User: Which surface does this antibody Fv cover on its target, an Inovirus Gp2 family protein from Victivallales?

Target sequence: MSKLAITRDSNYRDYPLLDYNGPGKGFYTAILDRLIDRLEYQLSVHGKVLMIRLVAKYPDEVDAEKSNQCFQYFMEEYRRKLMMHGFSPQYVWVREQHTSKNPHYHFVLFLDANRIQYFNRMKEAKWLWVKAICKFNPGAQAMISPHLIHKDQSVYHSQQINHGLIVTRNNRALQEEAIRFGSYIAKINTKEATPFNCNCFHASQLPETERG

Starting VH and VL: VH: DVQLQESGPSLVKPSQTLSLTCSVTGDSVSLRRWSWIRKFPGNRLEYMGYVDKNGNAYYNPSLKSRISITRDTSKNQYYLDLNSVTTEDTATYYCANGGLVYWGQGTLVTVSA VL: DIVLTQSPATLSVTPGNSVSLSCRASQSGYDLMHWYQQKSHESPRLLIKATEFRASGIPSRFSGSGSGTDFTLSINSVETEDFGMYFCQQNKKDLITFGGGTKLEIK

Reply: It covers a helical face running from Trp127 to Lys135, the following loop around Gln141, and an acidic loop bearing Asp60, Glu61 and Asp63. Numbering is sequential along each chain; antibody residues are marked VH or VL, and unmarked ones are the target's. All structures and binding outcomes here are computed, not measured.

User: What happens with glutamate in place of VH Arg33 and threonine in place of VH Val101?

Reply: Predicted affinity falls. In the parent, VH Arg33 forms a salt bridge with Glu61 and lies against Met143, while VH Val101 touches Gly139. The mutant cannot be placed reliably, so its contacts are unknown. Repulsion from Glu61 is plausible, but either edit could be responsible.

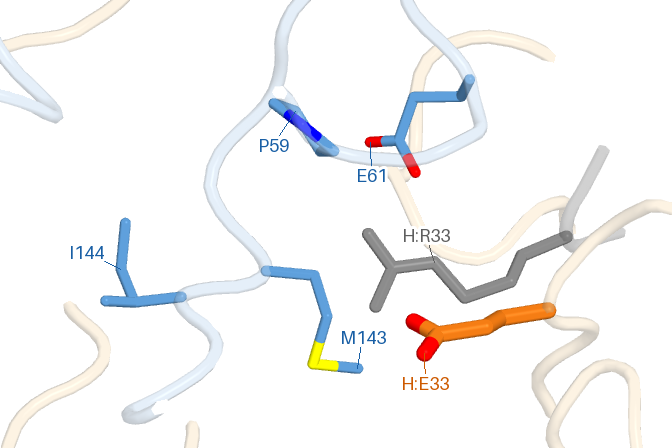
Glutamate in place of VH Arg33 near Glu61 and Met143, with the old side chain gray, the new one orange and target residues blue. Only one of the repeated predictions is pictured each time, with dashes for its possible hydrogen bonds; a bond that most other predictions lack is treated as absent in the text.

User: And glutamate in place of VL Leu32, with glutamine in place of VL His34?

Reply: The pair is predicted to weaken binding. The leucine rests on Trp127, Val130 and Lys131, and the histidine hydrogen-bonds to Gln141. Again no trustworthy pose emerges. A charge may suit that largely greasy patch poorly, though the edits cannot be separated.

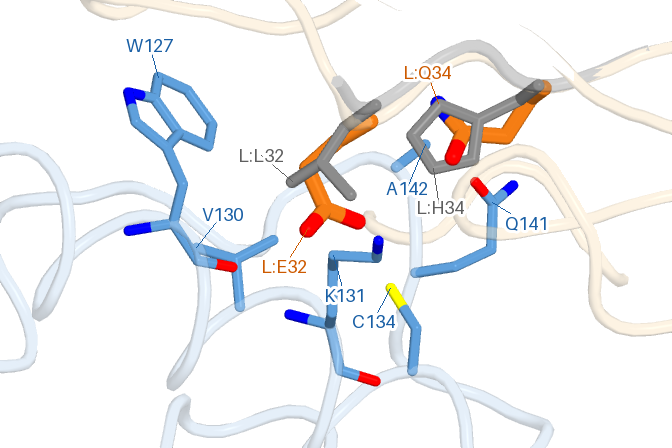
Glutamate in place of VL Leu32 and glutamine in place of VL His34, overlaid on the parent's pose near Trp127, Val130, Lys131 and Gln141.

User: What about glutamine in place of VL Asn91?

Reply: Predicted affinity rises sharply, and this mutant becomes the parent. The asparagine in CDR-L3 hydrogen-bonds to the backbone of Ala142, whereas the longer glutamine only grazes Ala142, Met143 and Ile144. These contacts do not explain the gain.

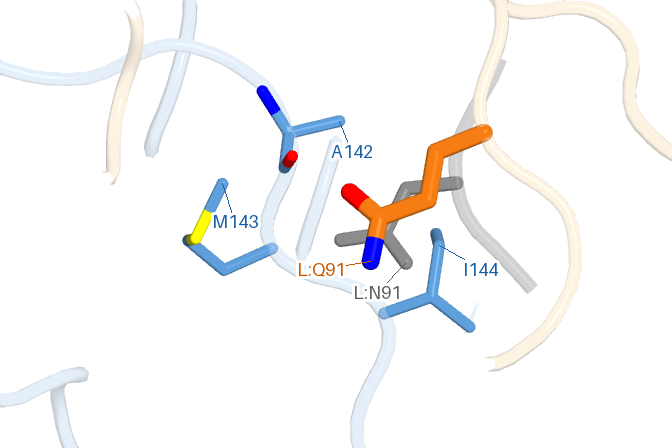
Glutamine in place of VL Asn91, beside Ala142, Met143 and Ile144.

User: Lysine in place of VH Arg32, together with glutamine in place of VH Asn97?

Reply: Predicted affinity is essentially unchanged, so the parent stays. Lysine preserves the salt bridge with Asp63 and the like-charge proximity to Lys101, but rests against Asp60 instead of hydrogen-bonding to its backbone. The glutamine trades a hydrogen bond to the Gly139 backbone for contact with Glu61.

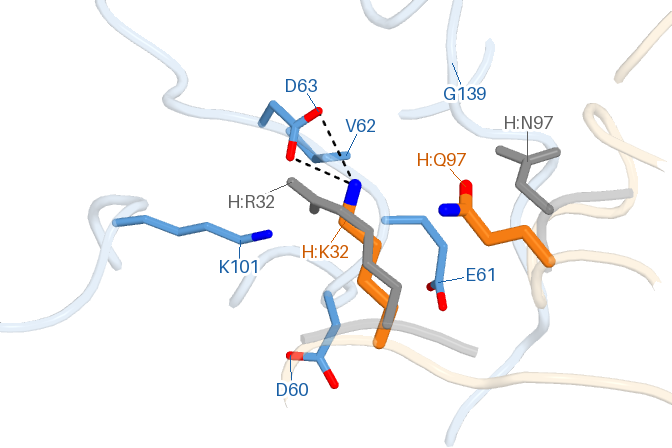
Lysine in place of VH Arg32 and glutamine in place of VH Asn97, with Asp60, Glu61, Asp63, Lys101 and Gly139.

User: How does glutamate in place of VL Tyr30 fare?

Reply: It is strongly disfavored by the calculation. This CDR-L1 tyrosine lies against Trp127 and Ile144, while glutamate merely brushes Trp127 and Pro146. A backbone hydrogen bond between VH Arg33 and Glu61 also disappears. A charged side chain probably covers this nonpolar surface poorly.

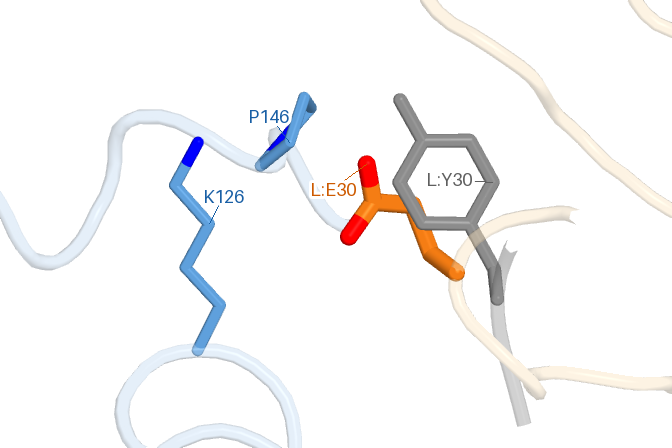
Glutamate in place of VL Tyr30 near Lys126 and Pro146, with the parent overlaid on the mutant's pose.

User: And leucine in place of VL Tyr30?

Reply: That edit is predicted to be harmless, with no clear gain, and the parent is retained. Leucine gives up Ile144 but still sits against Trp127, suggesting that hydrophobic bulk can stand in for the ring.

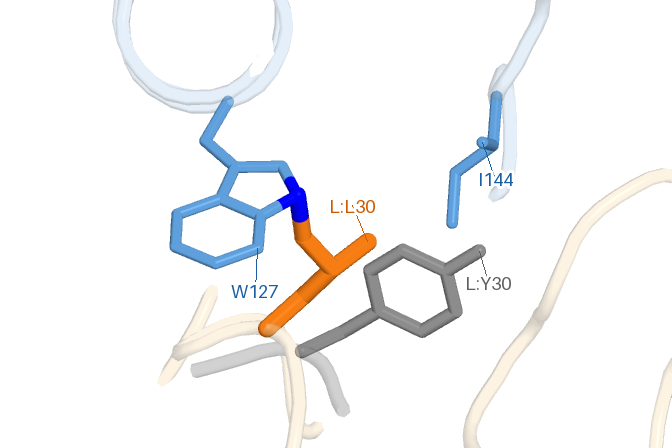
Leucine in place of VL Tyr30, with Trp127 and Ile144.

User: What does leucine in place of VL Gln89 do?

Reply: It is predicted to weaken binding. The glutamine just reaches Gln141, and leucine makes no lasting target contact. VH Val101 also loses its packing with Gly139, and VL His34 with Gln141, so the glutamine may help shape the site that receives this loop.

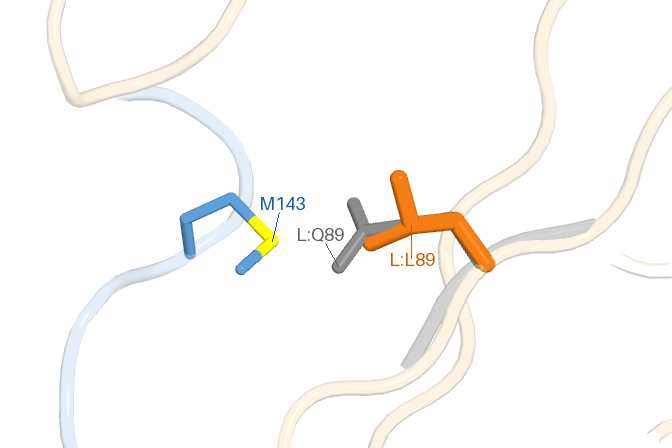
Leucine in place of VL Gln89 near Met143, with the parent overlaid on the mutant's pose.

User: Suppose isoleucine in place of VH Val29 accompanies glutamate in place of VL Tyr30?

Reply: Predicted affinity is lower than the parent's. Neither side chain at VH 29 engages the target consistently. The glutamate forms a salt bridge with Lys126 and meets Pro146, which apparently fails to replace the tyrosine's packing against Trp127 and Ile144.

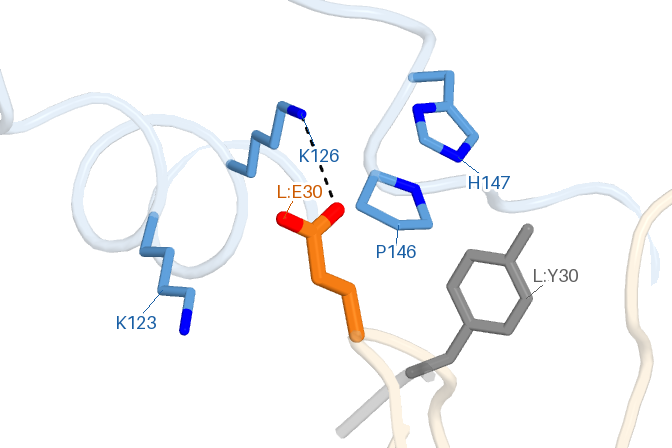
Glutamate in place of VL Tyr30 near Lys126 and Pro146, with the parent overlaid on the double mutant's pose.

User: Tyrosine in place of VL Asp31, plus glycine in place of VL Leu95?

Reply: Together they are predicted to strengthen binding, and both carry forward. The aspartate scarcely reaches Trp127, whereas the new tyrosine hydrogen-bonds to it through its own backbone. VL Tyr30 also gains contact with Glu124. VL 95 has no persistent target contact either way. CDR-L1 may sit better on the helix, but neither edit can be credited alone.

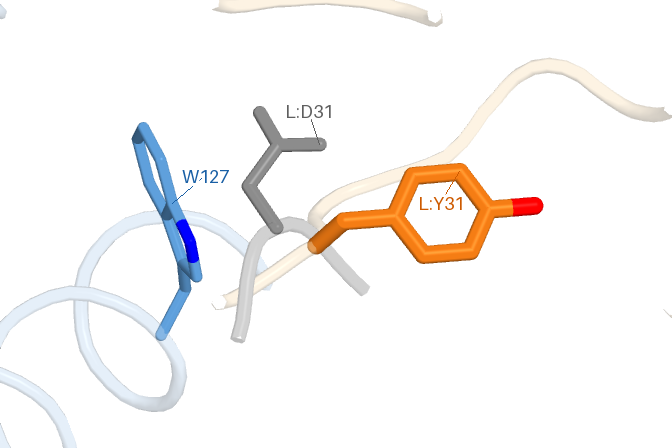
Tyrosine in place of VL Asp31, beside Trp127.

User: What about tyrosine in place of VH Arg32?

Reply: The calculation favors it, making this mutant the parent. By this stage the CDR-H1 arginine only skims Glu61 and Val62. Tyrosine lies against Glu61 and hydrogen-bonds to Asp63, although VH Asn97 loses its bond to the Gly139 backbone. A rigid ring with a hydroxyl may fit this acidic loop better than a flexible cation.

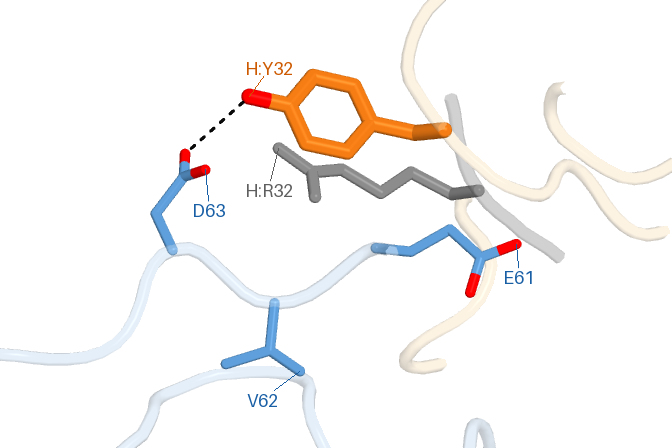
Tyrosine in place of VH Arg32, with Glu61, Val62 and Asp63.

User: Aspartate in place of VH Gly99, with phenylalanine in place of VH Val101?

Reply: Predicted affinity falls steeply. The glycine's backbone hydrogen bond to Gln141 gives way to simple packing by aspartate. The valine brushes Gly139 and Gln141, the phenylalanine only Gln141. VL Leu46 gains contact with Gln141, but VL Lys49 loses packing with Cys134, and VL Ala50 with Lys131. Added bulk in CDR-H3 may dislodge VL from the helix, though each edit's share is unknown.

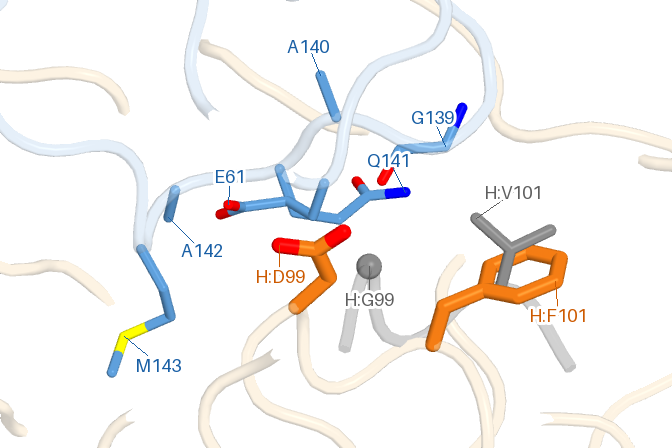
Aspartate in place of VH Gly99 and phenylalanine in place of VH Val101, near Gly139, Gln141 and Ala142.

User: And arginine in place of VH Ser30?

Reply: Predicted affinity holds about level, and the edit is not kept. Neither side chain settles against the target. VL Gln91 gains a hydrogen bond to the Met143 backbone, without evident benefit.

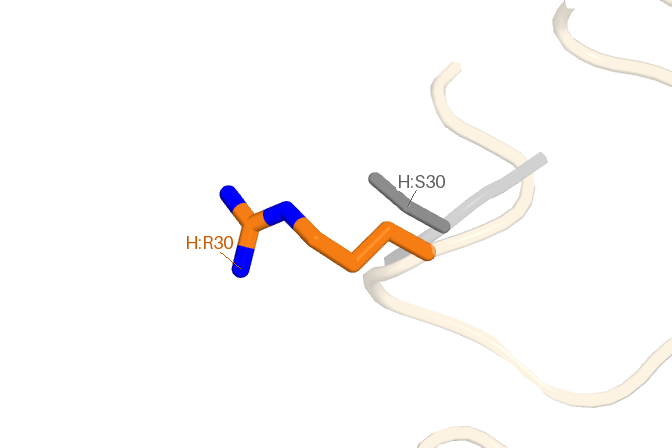
Arginine in place of VH Ser30, with no target residue near enough to draw.

User: How about tyrosine in place of VH Arg33 and aspartate in place of VL Lys93?

Reply: The combination is predicted to be harmful. The arginine's salt bridge with Glu61 vanishes, leaving tyrosine only glancing off Glu61 and Met143. Aspartate loses the lysine's faint touch on Ile144. New packing of VL His34 with Ala142 and VL Ile96 with Met143 does not compensate. Both mutants lacking VH Arg33 are disfavored, hinting that its charge matters, but each carries another edit.

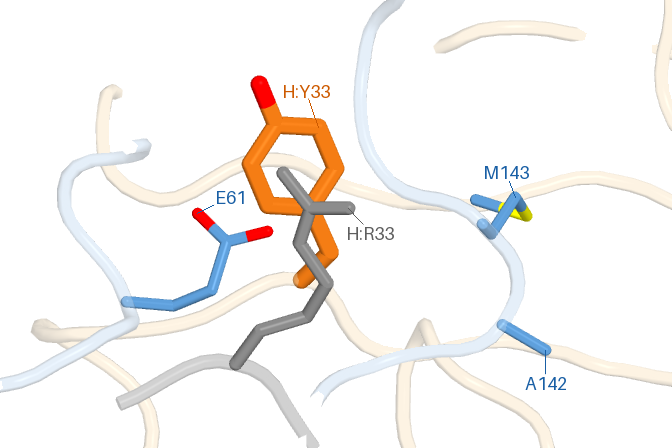
Tyrosine in place of VH Arg33, with Glu61, Ala142 and Met143.

User: Proline in place of VL Tyr30?

Reply: Predicted affinity is far lower. The tyrosine now spans Lys123, Glu124 and Trp127, while proline retains only Trp127. VL Tyr31 loses its backbone hydrogen bond to Trp127, and VL Ala50 its packing with Lys131. Since leucine is tolerated with Trp127 alone, proline's constrained backbone probably distorts CDR-L1.

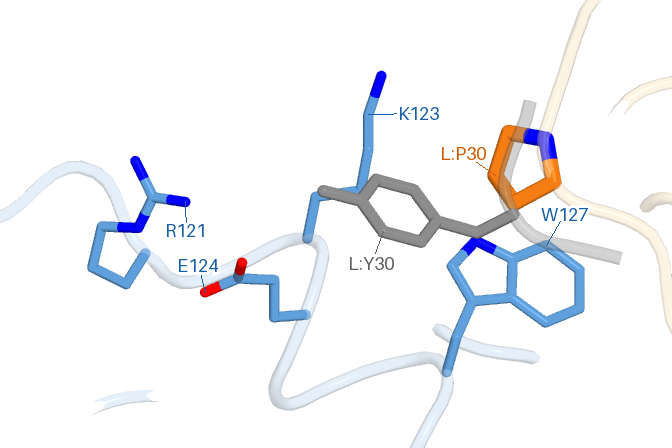
Proline in place of VL Tyr30, with Lys123, Glu124 and Trp127.

User: And glutamate in place of VL Thr51?

Reply: The calculation disfavors it. This CDR-L2 threonine has no stable target contact. Glutamate adds a salt bridge with Lys131, but VL Ala50 loses its packing with Cys134. VL Glu52 already pairs with that lysine, so another acid may offer little while disturbing the fit.

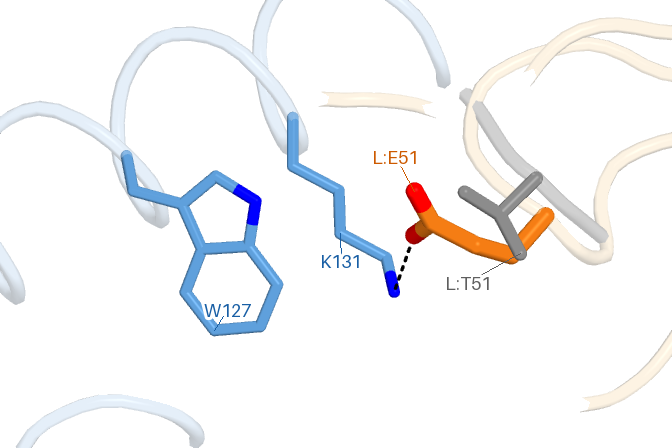
Glutamate in place of VL Thr51, near Trp127 and Lys131.

User: Which design comes out best overall?

Reply: The one with tyrosine in place of VH Arg32, tyrosine in place of VL Asp31, glutamine in place of VL Asn91 and glycine in place of VL Leu95. Its predicted affinity is far higher than the starting design's, and its interface is confidently modelled.

Final VH and VL: VH: DVQLQESGPSLVKPSQTLSLTCSVTGDSVSLYRWSWIRKFPGNRLEYMGYVDKNGNAYYNPSLKSRISITRDTSKNQYYLDLNSVTTEDTATYYCANGGLVYWGQGTLVTVSA VL: DIVLTQSPATLSVTPGNSVSLSCRASQSGYYLMHWYQQKSHESPRLLIKATEFRASGIPSRFSGSGSGTDFTLSINSVETEDFGMYFCQQQKKDGITFGGGTKLEIK

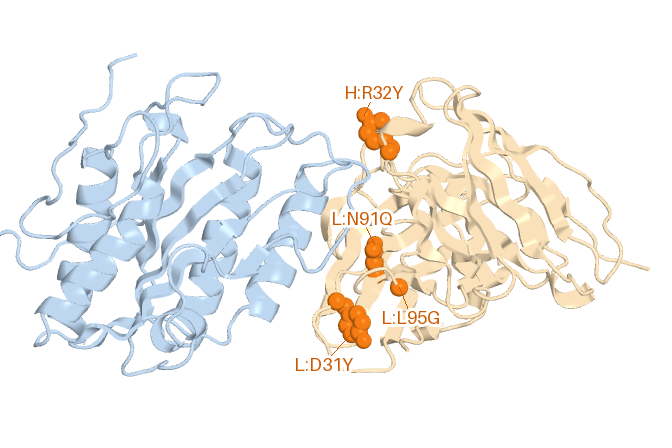
The whole final complex, with the target pale blue, the binder pale orange and side chains differing from the start as orange spheres.

User: So what does this target want from a binder?

Reply: On the helix, the predictions favor hydrophobic cover for Trp127: tyrosine or leucine at VL 30, with VL Leu32 alongside. The best design also has VL Tyr31, which arrives together with VL Gly95, while VL Lys49, Ala50, Glu52 and Phe53 engage the stretch from Lys131 to Lys135.

At the following loop, they favor glutamine at VL 91 beside Ala142 and at VL 89, and support keeping VL His34 and the compact VH Gly99 against Gln141. At the acidic loop, they favor tyrosine at VH 32 and, less certainly, arginine at VH 33.

They disfavor glutamate or proline at VL 30, glutamate at VL 51, and the bulkier aspartate and phenylalanine pair in CDR-H3. New salt bridges that come at the expense of packing against the helix bring no predicted gain.